The target was ribonuclease VapC from Archaea.

Target sequence: MTETIVFDTEPLIAYLDDEPGSDTVEAWIDRVASGEVEGYVSPVTKTEVLYVGSRVGFRPGAVRASLERLEELGVTVSDPRACWDSAAALKEAYTMALGDAYALATADAVGGTLLVGADDDFDEVDADIVRFRDEPA

Starting minibinder sequence: SKLSPEGRAVMNAASDIIYDEEDDLFEEYFGELEEELELDESEREDLIIILYMVIELALDEAEEAVEEEGIDDPEEVVALALEATKDYFAAQ

Here is the predicted structure of the unmutated complex.
Amino acid sequence: MTETIVFDTEPLIAYLDDEPGSDTVEAWIDRVASGEVEGYVSPVTKTEVLYVGSRVGFRPGAVRASLERLEELGVTVSDPRACWDSAAALKEAYTMALGDAYALATADAVGGTLLVGADDDFDEVDADIVRFRDEPA
Amino acid sequence: SKLSPEGRAVMNAASDIIYDEEDDLFEEYFGELEEELELDESEREDLIIILYMVIELALDEAEEAVEEEGIDDPEEVVALALEATKDYFAAQ
């Protein structure tokens, strides 16, 4: 009945930076805010957004504030202790960034779909994913 | 969370300050490991993410002080967060 979405790093950066496809990410956020969709983010993903955001020119404080706004809108921060084993296994199996591994593990744990970008690292993953865009910005 | 706009501004400023020290903090807590293991880029980025996670936990603790005590000086928040960060790594 209720759809569940887990936000990965690339969609959140695109949302913050108003990149191509950001309207799609915003639509998912709006559905979370309305209660139509349950939204999750791993704390590892939040941290990766801070790091990547700083590298594309955002001030860390502004990124932190934006992430807190998502939580106020209804995005739930997952408990990393619930999925650290599966995140470690995924990172080893697929040679992915720590944030991506936790995002996949979170999606599996909550029975949701992982919202990702164009990253080829997800092409080989046997998981329930949806892409917000087909090409990187 | 429960912060006023002024408290939020203090926290945002403190965050900017502490993350400007990223390279120094990384060297302090992971410099020996990086030297001993010759980490590749992916491994180094994983350690930076871990550093950021610890810093965020410390900033969350400092946020409680801003809410409860009305701290209006970002440098004081940074000092609190740096001490909490140090305590976290000392406990490991």

All structures and effects on binding were computed, not measured, and reflect how a structure prediction model judged the interface.

In round 1, the predicted association of the Ser15Thr/Glu56Met binder was strongly disfavored relative to the starting design, which remained the parent. Binder Ser15, in helix 1, had only grazed target Pro60, Gly61 and Arg64. Glu56, in helix 2, had rested against target Leu50 and formed a salt bridge with Arg64, which neutral methionine cannot make. The variant could not be placed reliably, and the round did not separate the two replacements.

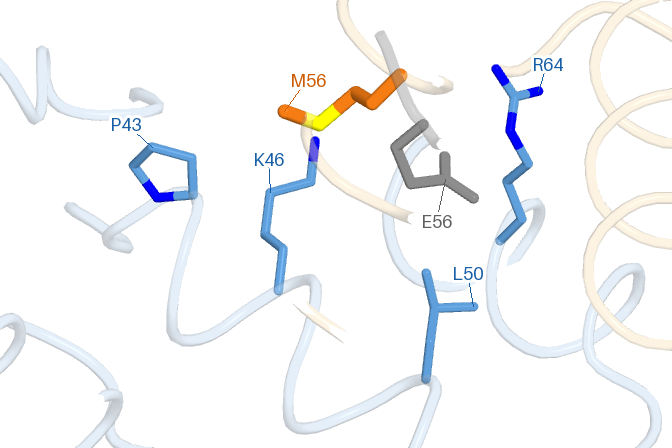
Glu56Met overlaid on the parent's pose, with the old side chain gray, the new one orange, and target Pro43, Lys46, Leu50 and Arg64 blue. These views use one predicted model apiece and draw its polar contacts as dashes; the text counts only contacts that most of the models share.

Tyr52His/Met53Thr, applied in round 2, yielded a much looser binder in the prediction. These helix 2 residues had covered adjoining parts of the target: Tyr52 lay on Thr47, Leu50 and Tyr51, and Met53 on Val44 and Thr47. Smaller, more polar side chains probably covered this surface less well, though no dependable pose emerged to show it.

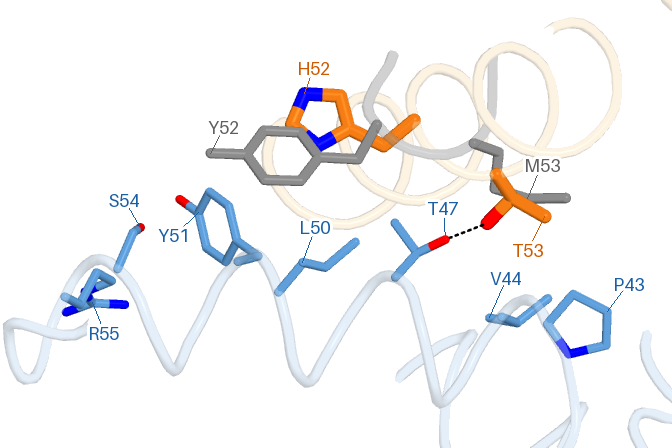
Tyr52His/Met53Thr with target Pro43, Val44, Thr47, Leu50, Tyr51, Ser54 and Arg55.

With Glu56Ile in round 3, modelled binding appeared greatly diminished. Isoleucine might suit target Leu50, but it branches close to the backbone and has no charge to offer Arg64. Its own contacts were uncertain, so the lost salt bridge was a likely cause rather than a demonstrated one.

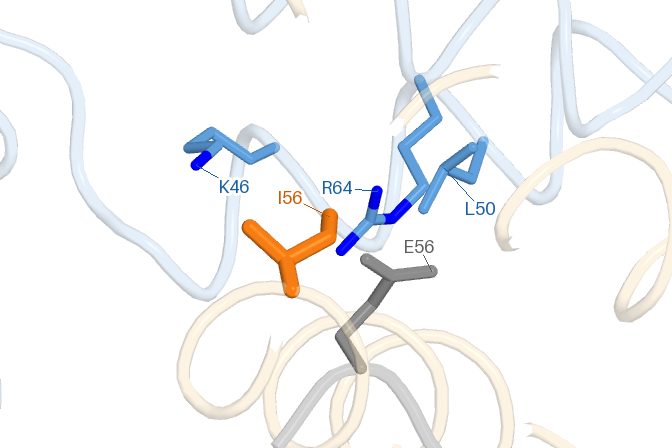
Glu56Ile overlaid on the parent's pose, beside target Lys46, Leu50 and Arg64.

In round 4, Tyr19Arg/Glu56Lys was predicted to be a strongly affinity-reducing change. It removed the helix 1 ring that had leaned on target Pro60 and reversed the charge facing target Arg64. Repulsion from this arginine-rich surface was plausible for either replacement, but the model settled on no clear arrangement.

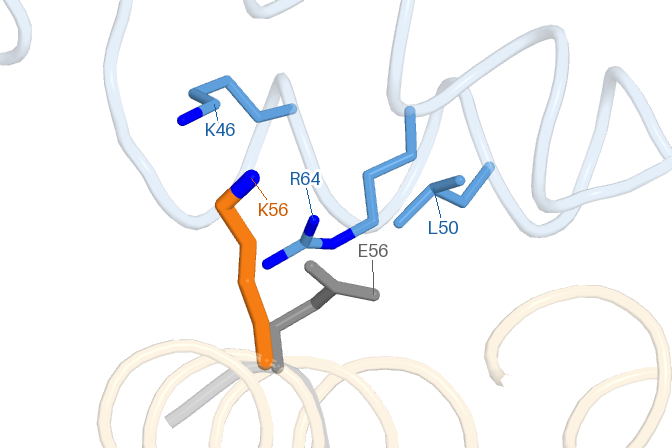
Glu56Lys overlaid on the parent's pose, beside target Lys46, Leu50 and Arg64.

In round 5, the Glu56Met variant's affinity was estimated to be far lower than the parent's. This replacement alone was therefore enough to leave the binder without a reliable pose. As with isoleucine, a hydrophobic side chain near target Leu50 apparently could not stand in for the carboxylate paired with Arg64.

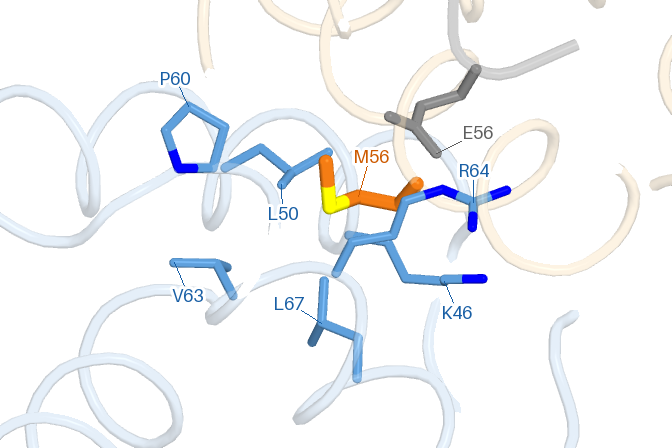
Glu56Met overlaid on the parent's pose, among target Lys46, Leu50, Pro60, Val63, Arg64 and Leu67.

For the binder carrying Arg8Lys/Glu56Met in round 6, computed association was heavily disfavored relative to the parent. Binder Arg8 had lain against target Glu68 in a salt bridge, while also sitting near the like charge of Arg64. Lysine kept the positive charge but did not rescue Glu56Met, and its own effect could not be read from the uncertain complex.

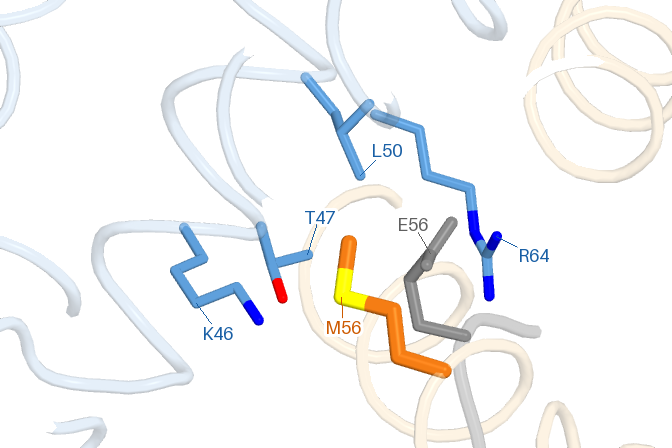
Glu56Met overlaid on the parent's pose, near target Lys46, Thr47, Leu50 and Arg64.

Asp46Val, applied in round 7, was predicted to yield a far looser binder. Asp46, in helix 2, had formed a salt bridge with target Lys91. The variant's placement was unresolved, but valine cannot pair with lysine, which suggested that the charge mattered here too.

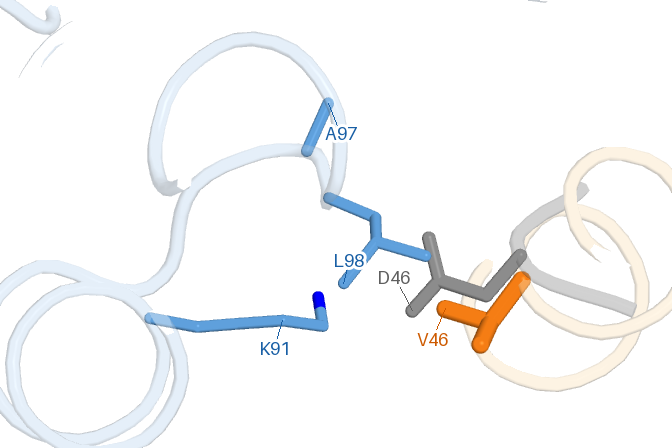
Asp46Val overlaid on the parent's pose, near target Lys91, Ala97 and Leu98.

In the presence of Asp46Pro/Ile49Val in round 8, predicted binding appeared sharply diminished. Proline again removed the partner of target Lys91 and may have distorted the helix. Valine shortened a side chain that had rested on target Glu48 and Tyr51. No trustworthy pose was found, and neither replacement could be singled out.

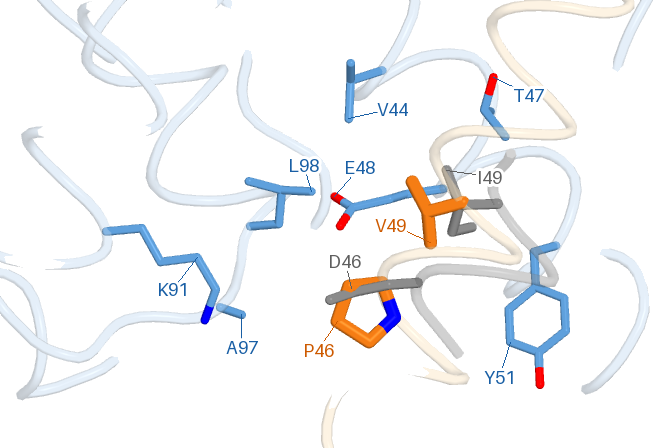
Asp46Pro/Ile49Val with target Val44, Thr47, Glu48, Tyr51, Lys91, Ala97 and Leu98.

In round 9, Asp16Tyr/Tyr52Phe was computed to reduce affinity severely. Binder Asp16 had lain along target Arg59, forming a salt bridge with it and a hydrogen bond to the backbone of Gly61. Tyrosine put a bulky neutral ring in its place, while phenylalanine dropped the hydroxyl at position 52. Either could have contributed, and the new contacts could not be established.

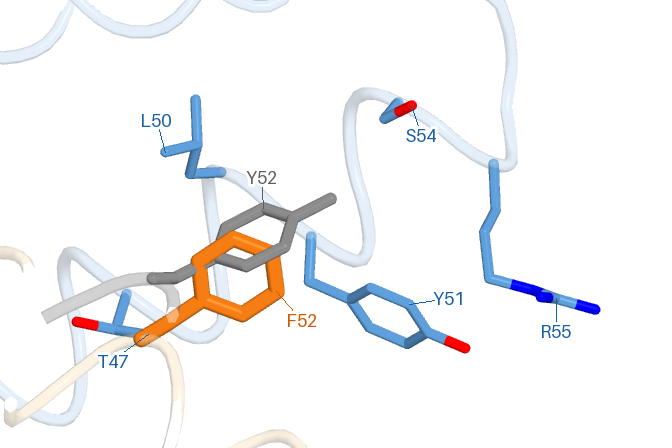
Tyr52Phe with target Thr47, Leu50, Tyr51, Ser54 and Arg55.

In round 10, the Asp16Gln variant's affinity was estimated to be lower than the parent's, a milder drop than the earlier ones. Glutamine can still form hydrogen bonds, but it is longer and uncharged. Although its position was uncertain, the result suggested that target Arg59 and the Gly61 backbone were better served by a short acid.

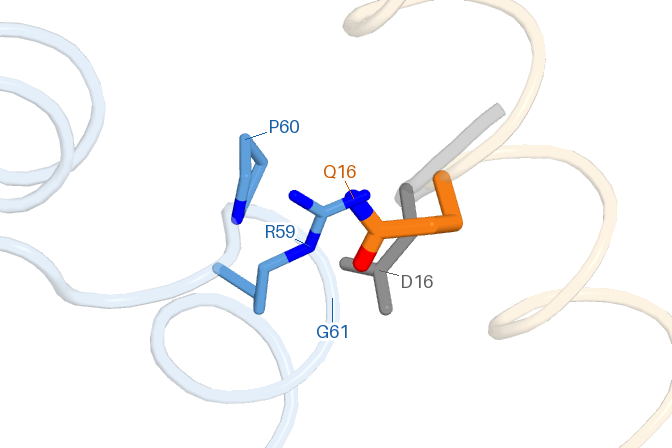
Asp16Gln with target Arg59, Pro60 and Gly61.

For the binder carrying only Tyr52His in round 11, predicted association was strongly disfavored. The loss in round 2 thus had not required Met53Thr. The complex was again poorly defined, and histidine's smaller, more polar ring was probably an inadequate cover for target Thr47, Leu50 and Tyr51.

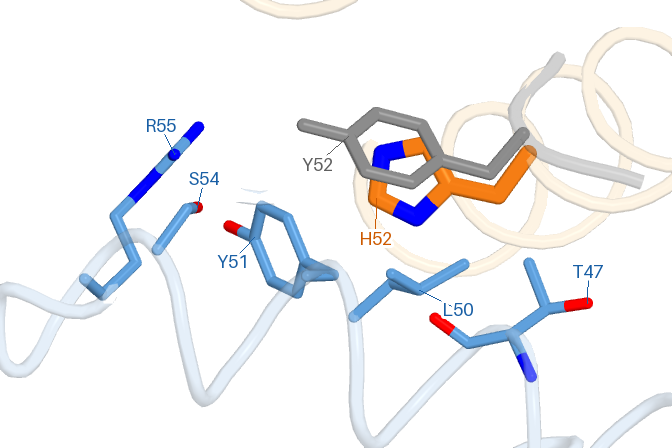
Tyr52His overlaid on the parent's pose, near target Thr47, Leu50, Tyr51, Ser54 and Arg55.

Asn12Glu, applied in round 12, yielded a much tighter binder in the prediction and became the new parent. Asn12, in helix 1, had rested on target Gly61. Glutamate kept that contact and added a salt bridge to Arg59, the target loop residue already paired with binder Asp16 a helical turn away. Elsewhere, binder Arg8 gained a salt bridge with target Glu72 and no longer sat near Arg64, while binder Leu59 came to lie against that arginine. The added charge pairing and relieved repulsion probably explained the gain.

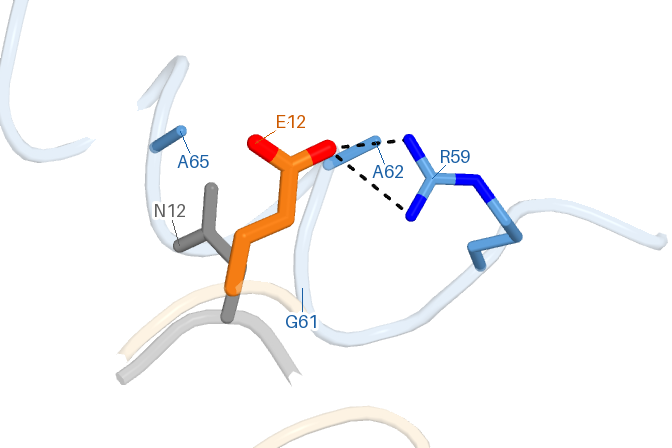
Asn12Glu with target Arg59, Gly61, Ala62 and Ala65.

With Tyr52Phe/Asp60Leu added to this parent in round 13, modelled binding appeared much diminished. In the parent, Tyr52 had made a hydrogen bond to target Ser54 besides its ring contacts, and Asp60 had formed a salt bridge with target Arg64. Neither new side chain could supply the corresponding polar bond. The variant had no convincing pose, and the cost of each loss remained unknown.

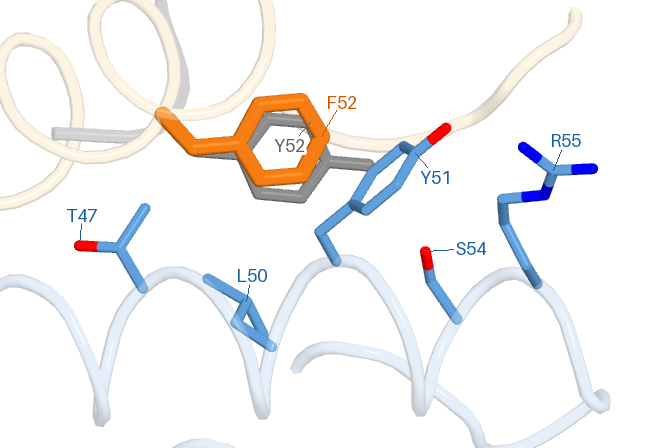
Tyr52Phe beside target Thr47, Leu50, Tyr51, Ser54 and Arg55.

In round 14, Ile49Thr was predicted to be a strongly affinity-reducing change. Binder Ile49 had fitted against target Thr47, Glu48 and Tyr51. Threonine only brushed Val44, Thr47, Glu48 and Leu98, and the contact between binder Leu59 and target Arg64 also disappeared. Since both side chains branch near the backbone, isoleucine's greater nonpolar bulk seemed to be what counted.

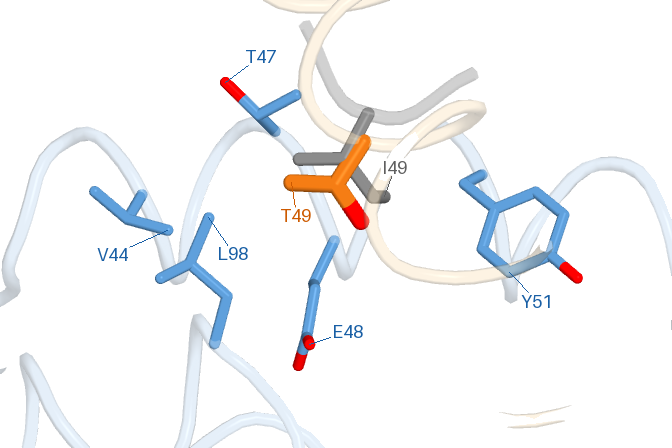
Ile49Thr with target Val44, Thr47, Glu48, Tyr51 and Leu98.

In round 15, the Ile48Leu/Met53Tyr variant's affinity was estimated to be higher than the parent's, and both replacements were carried forward. Leu48 lay against target Tyr51, as isoleucine had. Met53 had rested on target Thr47 in this parent, whereas Tyr53 reached Pro43 as well. The broader ring may have helped, but neither replacement was tested alone, so the gain belonged to the pair.

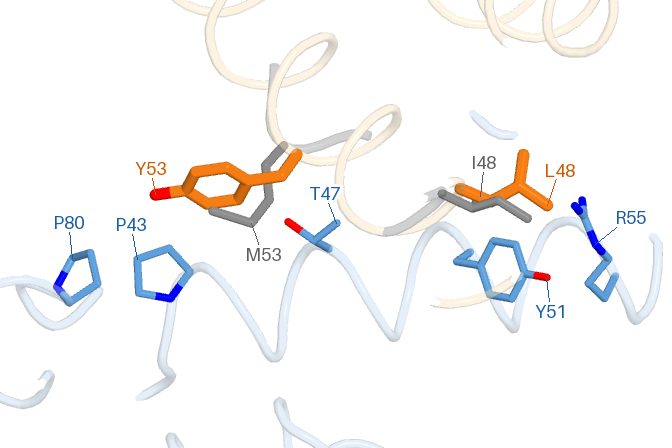
Ile48Leu/Met53Tyr with target Pro43, Thr47, Tyr51, Arg55 and Pro80.

For the binder carrying Glu22Leu/Glu63His in round 16, computed association was greatly disfavored relative to the new parent. Binder Glu22 had formed a salt bridge with target Arg55, whereas leucine found no lasting contact. Binder Glu63 had paired with target Arg64 despite the nearby negative charge of Glu68, and histidine only skimmed both. Losing the salt bridges apparently outweighed any relief from repulsion, though the individual effects were not separated.

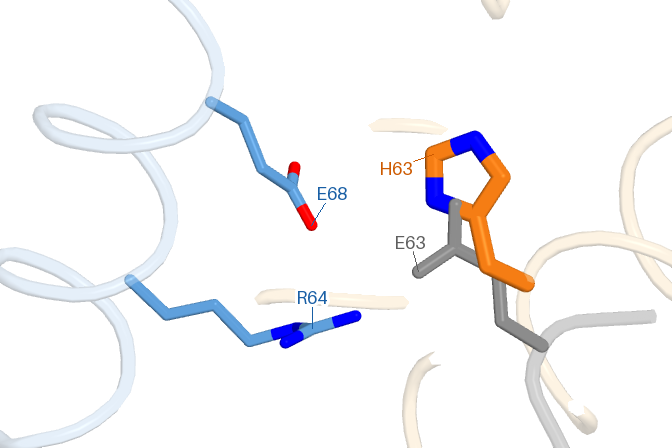
Glu63His with target Arg64 and Glu68.

The best design overall was Asn12Glu/Ile48Leu/Met53Tyr, which had a confidently modelled interface and was predicted to bind far better than the starting design.

Final sequence: SKLSPEGRAVMEAASDIIYDEEDDLFEEYFGELEEELELDESEREDLLIILYYVIELALDEAEEAVEEEGIDDPEEVVALALEATKDYFAAQ

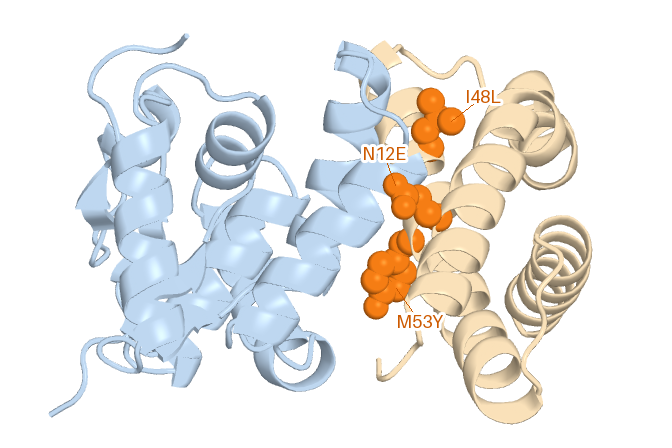
The whole final complex, with the target pale blue, the binder pale orange and the side chains changed from the start as orange spheres.

The predictions favored a binder that met the target's arginines with acidic side chains. On helix 1, Glu12 and Asp16 paired with target Arg59, and Glu22 with Arg55. On helix 2, Glu56, Asp60 and Glu63 gathered around target Arg64. Single replacements supported acids at binder positions 12, 16 and 56, and also at 46, although its initial bridge to target Lys91 was not among the final contacts. The evidence for positions 22, 60 and 63 came only from paired replacements. Helix 1 also contributed Arg8, paired with target Glu72, and Tyr19, resting on target Pro60.

Along the target surface from Pro43 to Ser54, the predictions favored large nonpolar or aromatic side chains. Binder Ile49 lay against target Tyr51, and Tyr52 covered Leu50 and Tyr51 while hydrogen bonding to Ser54. Binder Leu48 and Tyr53 were favored as a pair. The clearest changes to avoid were smaller, more polar residues at binder positions 49 and 52, and neutral residues in place of the acids at 16, 46 and 56.